Client: How does a binder grip a site that mixes greasy side chains with charges of both signs? The target is a HEPN domain-containing protein from Burkholderiaceae, and I have a helical minibinder.

Target: MFPLPLTKHLSDMLNAGFVRKTPFAANNAVQFRRNTASFLQAAKDDRHAPLVRYANAYEAVHALAVGFVYLYGLAPGGGDGHRVKVIGTLLDHLKPDLDLDDRSEIEYATRQRNQKIYESPAPPPSVKAVDDLIMSVSSVEALVKKRYAVWYALSVDKS

Starting binder: MRSKLTRKERIEDILEFAEEDAQQFVALVRYKLEDAREKGSKMTPEERRELREALANIKKVYEKSMREYFAENLALLEELEEEE

Consultant: It needs nonpolar contact in one place and charge pairing in another. The binder's first helix runs from the target's D97 and R147 toward its hydrophobic F2, V150 and L154, with the second helix alongside. All structures and outcomes here come from computer prediction, with nothing measured in an assay. Each step is compared with the template, the best design so far.

Client: What does R2→H do?

Consultant: It is expected to hurt. The binder's R2 only grazes the target's D97, D99 and L100, and with histidine the binder has no reliable placement. Losing a positive charge near two aspartates may be the cost.

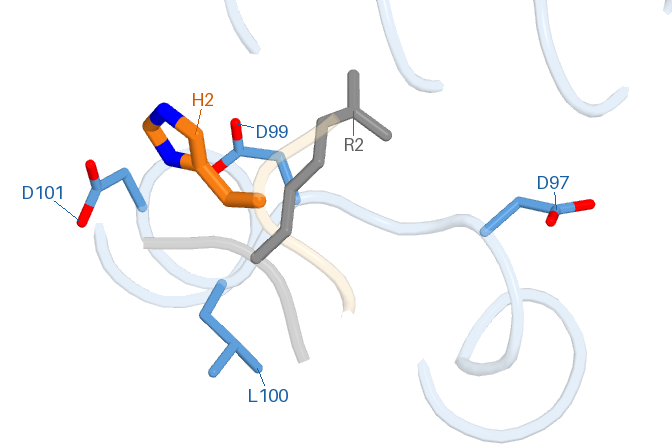
R2→H near the target's D97, D99, L100 and D101, with the old side chain gray, the new one orange and target residues blue. Only one of the repeated predictions is pictured each time, with dashes for its possible hydrogen bonds; a bond that most other predictions lack is treated as absent in the text.

Client: And F17→Y?

Consultant: That is a poorer predicted binder. F17 lies against the target's R147, while the tyrosine variant's position is uncertain. The added hydroxyl may be hard to accommodate there.

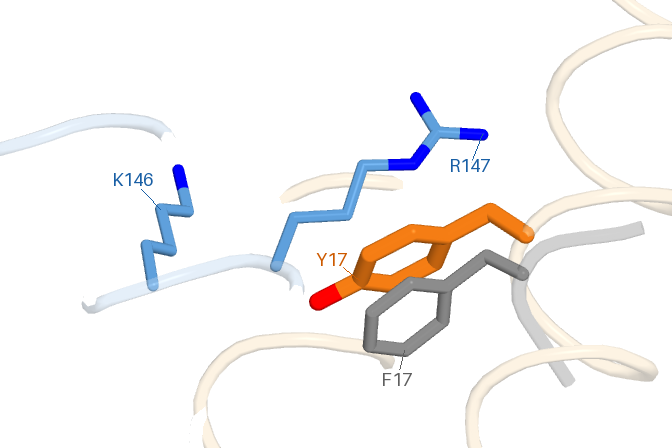
F17→Y beside the target's K146 and R147.

Client: How about M1→S/V61→T?

Consultant: A large predicted loss. The binder's M1 brushes the target's D99, L100 and D101, and its V61 rests on the target's A149, V150 and A153. Threonine brings a hydroxyl to that nonpolar patch, but with paired mutations and no dependable structure, neither can be singled out.

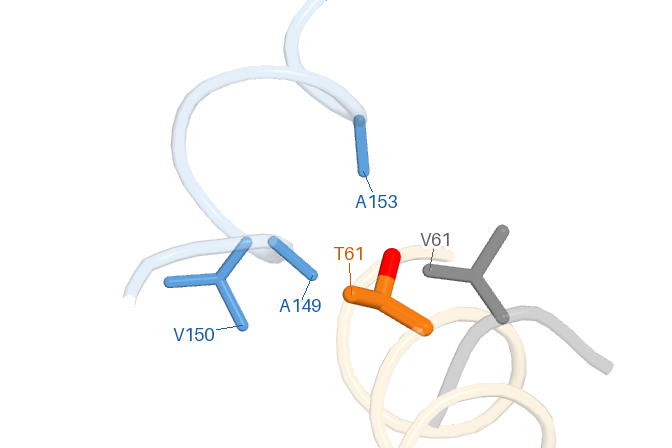
V61→T with the target's A149, V150 and A153.

Client: What happens with Y31→D?

Consultant: It is predicted to be very damaging. Y31 covers the target's A26 and L154, and the variant has no clear docking position. A short, charged side chain probably cannot replace a ring on that hydrophobic surface.

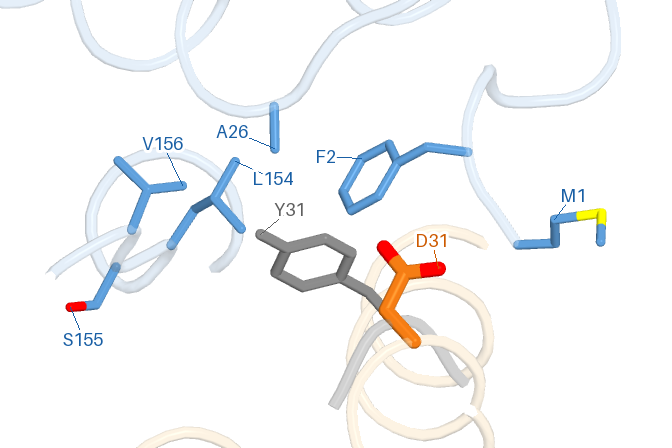
Y31→D, overlaid on the template's pose, near the target's F2, A26 and L154.

Client: And L5→V/Y69→F?

Consultant: Expect a much weaker binder. L5 touches the target's P96, and Y69 hydrogen-bonds to the target's R147. Valine shortens the first side chain and phenylalanine removes the second's hydroxyl. Either could matter, and the modelled complex is too uncertain to say more.

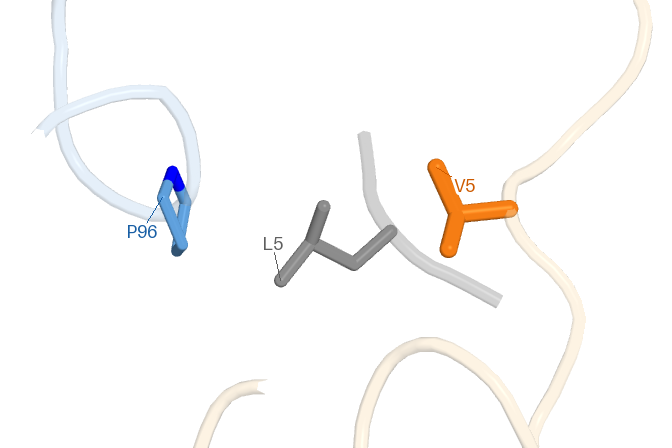
L5→V, overlaid on the template's pose, beside the target's P96.

Client: What about R2→M/A27→I?

Consultant: The pair is expected to hurt badly. It removes the binder's charge near the target's D97 and enlarges A27, which nestles against the target's M1 and F2. No trustworthy arrangement emerges, and the blame cannot be divided.

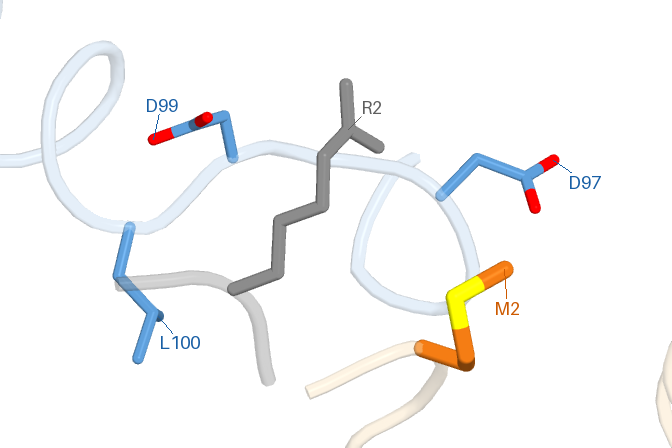
R2→M, overlaid on the template's pose, near the target's D97, D99 and L100.

Client: What does D21→M give?

Consultant: A predicted gain, so it enters the template. Aspartate hardly reaches the target's R147 and V150, whereas methionine settles against V150. The binder's Q24 also gains a hydrogen bond to that valine's backbone. A nonpolar neighbor plausibly suits V150 better than a carboxylate does.

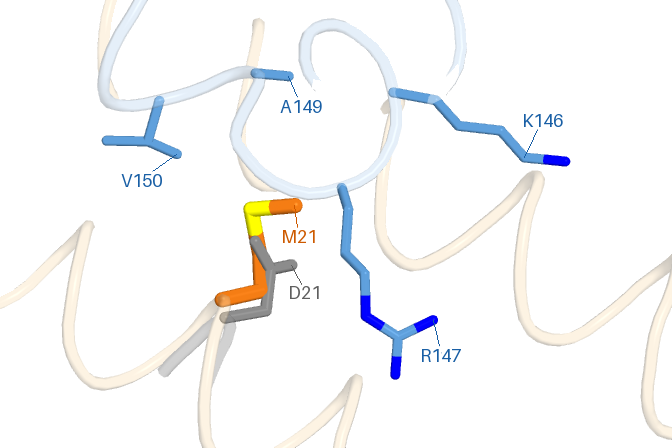
D21→M among the target's K146, R147, A149 and V150.

Client: Then M1→K/A27→Y?

Consultant: That is a far poorer predicted binder, with no convincing placement. In the template, the binder's M1 uses its backbone to hydrogen-bond with the target's D99 and L100, which lysine could in principle do too. Tyrosine may crowd the target's M1 and F2, though the pairing leaves that open.

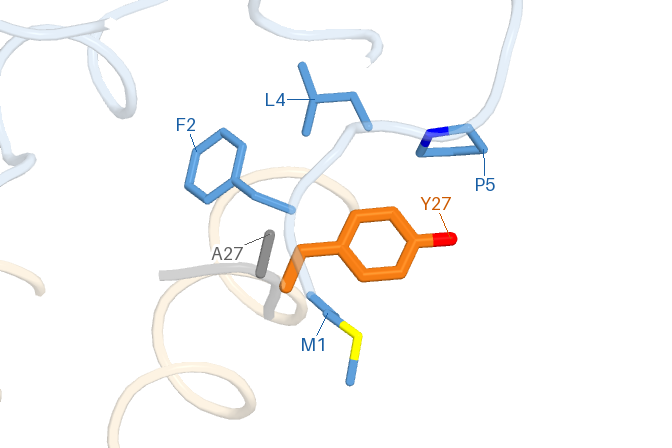
A27→Y against the target's M1, F2, L4 and P5.

Client: And M1→G/A27→T?

Consultant: Again a large predicted loss, and the docking is unresolved. Glycine could loosen the binder's hydrogen-bonded tip, while threonine adds branching and polarity where alanine meets the target's M1 and F2. Their effects cannot be separated.

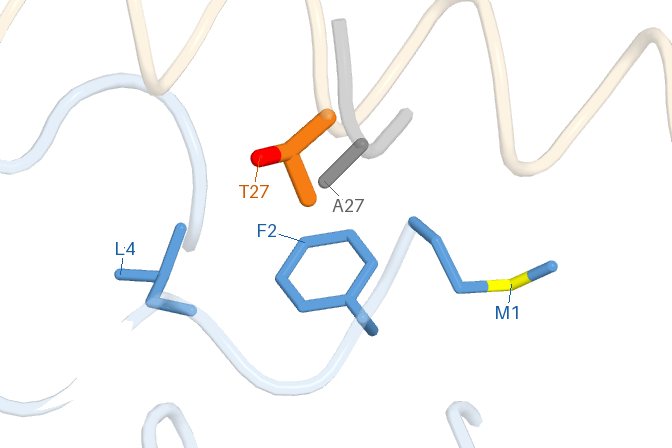
A27→T beside the target's M1, F2 and L4.

Client: How does L28→F fare?

Consultant: It is expected to help and is carried forward. Leucine contacts the target's F2, V150 and L154, and phenylalanine keeps the latter two. The binder's I58 now meets V150, while its M21 and V61 lose that contact and its Q24 loses a hydrogen bond to the target's W151 backbone. The ring may fill this patch better, but the mixed contact changes do not establish why.

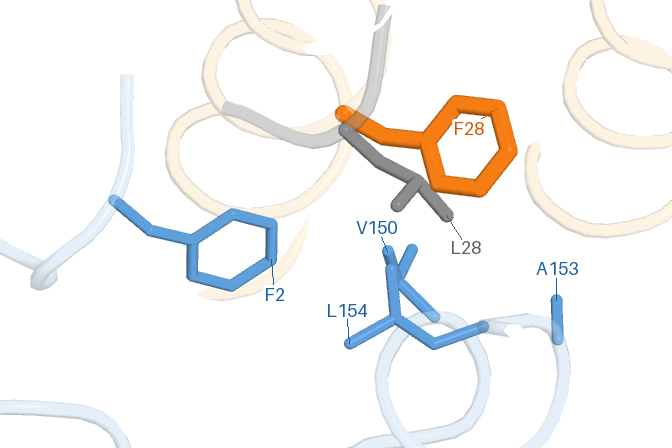
L28→F with the target's F2, V150, A153 and L154.

Client: What about S3→V/L76→R?

Consultant: This is a better predicted binder, and both mutations join the template. Serine only skims the target's K95, L98 and L100, while valine makes a hydrophobic contact with L100. On the second helix, L76 has no lasting partner, but arginine forms a salt bridge with the target's D97. Both make chemical sense, and neither can take the credit alone.

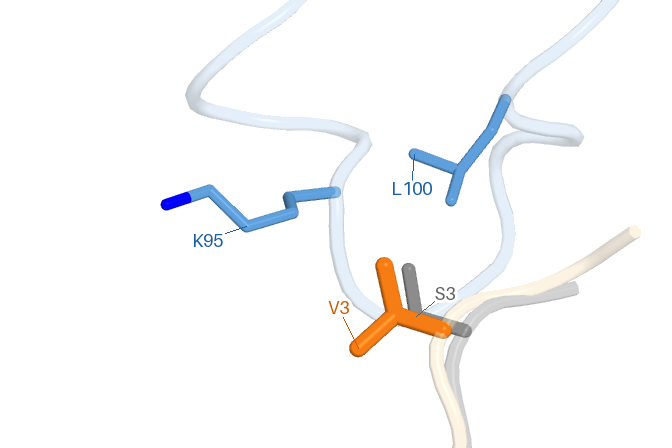
S3→V near the target's K95 and L100.

Client: And K32→L?

Consultant: It is predicted to be highly damaging. K32 has no steady target contact in the template. Leucine reaches the target's L154, and the binder's F28 picks up the target's F2 and W151, but the binder's Y69 loses its hydrogen bond to the target's R147. Added hydrophobic contact may come at the price of a shifted fit.

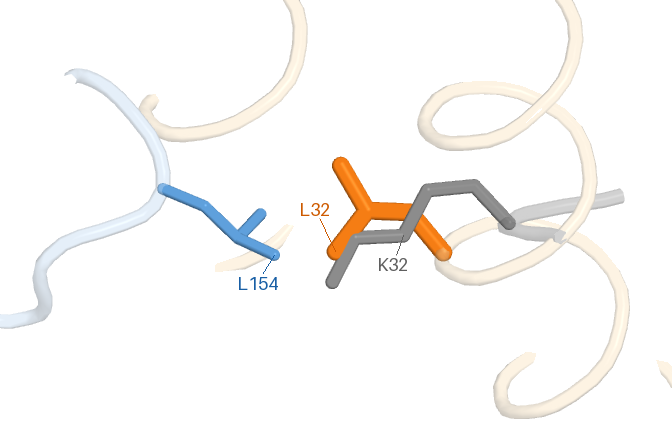
K32→L beside the target's L154.

Client: What comes of R2→L/I58→L?

Consultant: The result is expected to be a much weaker binder. Position 2 still touches the target's D97, now without a complementary charge, and position 58 still touches the target's V150. The binder's V61 gains the target's A153, while its E20 loses a hydrogen bond to the target's H93. Either mutation could be responsible.

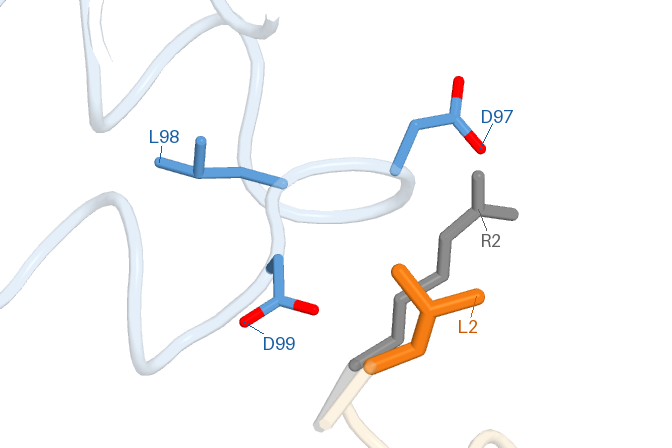
R2→L near the target's D97, L98 and D99.

Client: How about Q24→L?

Consultant: A large predicted loss. Glutamine fits among the target's L4, Y148 and V150 and hydrogen-bonds to the backbone of its R147 and V150. Leucine keeps the nonpolar contacts and adds the target's L71, but cannot make those bonds. The binder's E20 trades the target's H93 for Y72 and Y148, and its R10 loses the salt bridge to the target's D97. The amide probably holds the helix in register.

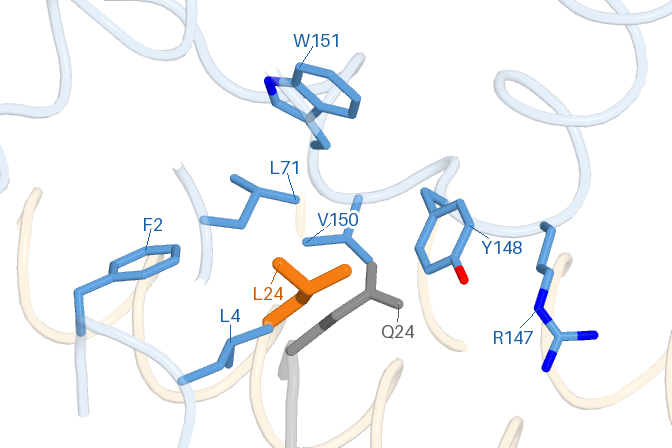
Q24→L among the target's L4, L71, R147, Y148 and V150.

Client: And I58→L by itself?

Consultant: It is expected to hurt a great deal. Isoleucine sits against the target's V150, whereas leucine only grazes V150, A153 and L154. The binder's F28 and Y31 gain the target's F2, but its Q24 loses the target's L4. Branching seems to matter here, and this mutation could account for the earlier loss with R2→L.

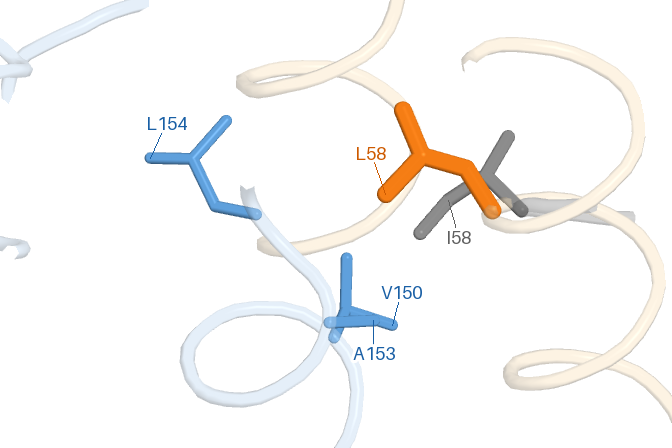
I58→L with the target's V150, A153 and L154.

Client: What does A27→I do alone?

Consultant: It gives a far poorer predicted binder. Isoleucine extends alanine's contacts with the target's M1 and F2 to L4 and P5. Meanwhile the binder's E20, Q24 and R30 lose the target's H93, L4 and M1, respectively. Extra bulk likely displaces the helix, which would also fit the paired steps with isoleucine, tyrosine and threonine here.

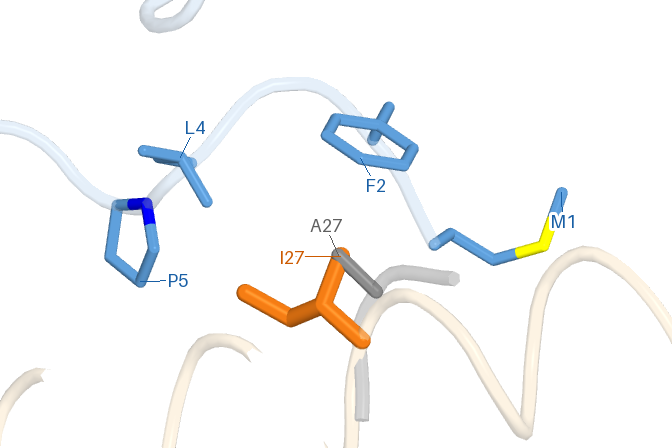
A27→I against the target's M1, F2, L4 and P5.

Client: And L5→R/E34→A?

Consultant: That is a predicted loss. L5 leans on the target's P96 and E34 on the target's M1, and neither replacement keeps a steady contact. The salt bridges from the binder's R10 and D13 to the target's D97 and R147 also disappear. Both ends of the interface seem to loosen, with neither mutation isolated.

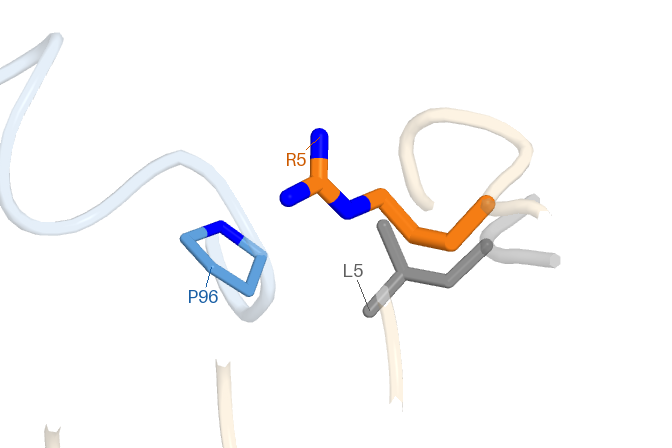
L5→R beside the target's P96.

Client: What about V61→A?

Consultant: It is predicted to be strongly damaging. Alanine still touches the target's A149, as valine does. The binder's F28 and S65 gain contacts, and its Q24 loses the target's L4. These changes explain little, though a need for valine's nonpolar bulk would fit both this and the threonine step.

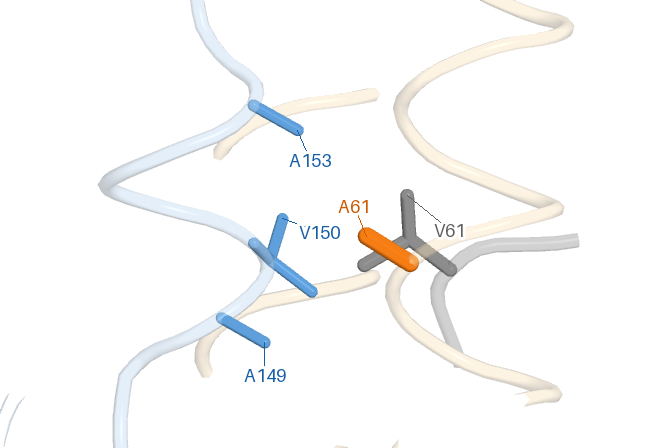
V61→A near the target's A149, V150 and A153.

Client: Which design comes out best?

Consultant: The one carrying S3→V/D21→M/L28→F/L76→R. It is expected to be a much stronger binder than the start, and its interface is confidently modelled.

Final binder: MRVKLTRKERIEDILEFAEEMAQQFVAFVRYKLEDAREKGSKMTPEERRELREALANIKKVYEKSMREYFAENLARLEELEEEE

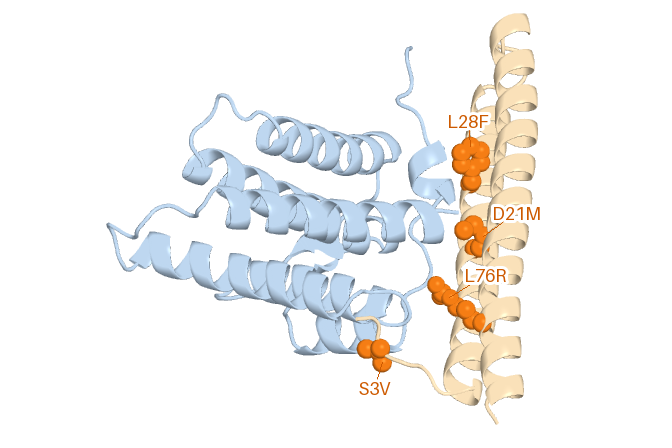
The final complex, with the target pale blue, the binder pale orange and side chains that differ from the start as orange spheres.

Client: So what does this target want?

Consultant: Around the target's A149, V150 and L154, the predictions favor closely fitted hydrophobic side chains: the binder's F28, Y31, I58 and V61. They also prefer methionine to aspartate at binder position 21. The binder's A27 should stay small against the target's N-terminus, and its Q24 should keep the amide that bonds to the target's backbone.

At the charged end, the favored design offers R10 and R76 to the target's D97, and D13, E16, E20, F17 and Y69 to the target's R147. The binder's V3 and L5 cover the target's L100 and P96. Most of these are not examined singly, so their individual worth is less certain.

The predictions argue against histidine at binder position 2, tyrosine at 17, aspartate at 31, extra bulk at 27, less bulk at 61, and leucine at 24, 32 or 58. They favor added hydrophobic contact only where the surrounding fit can accommodate it.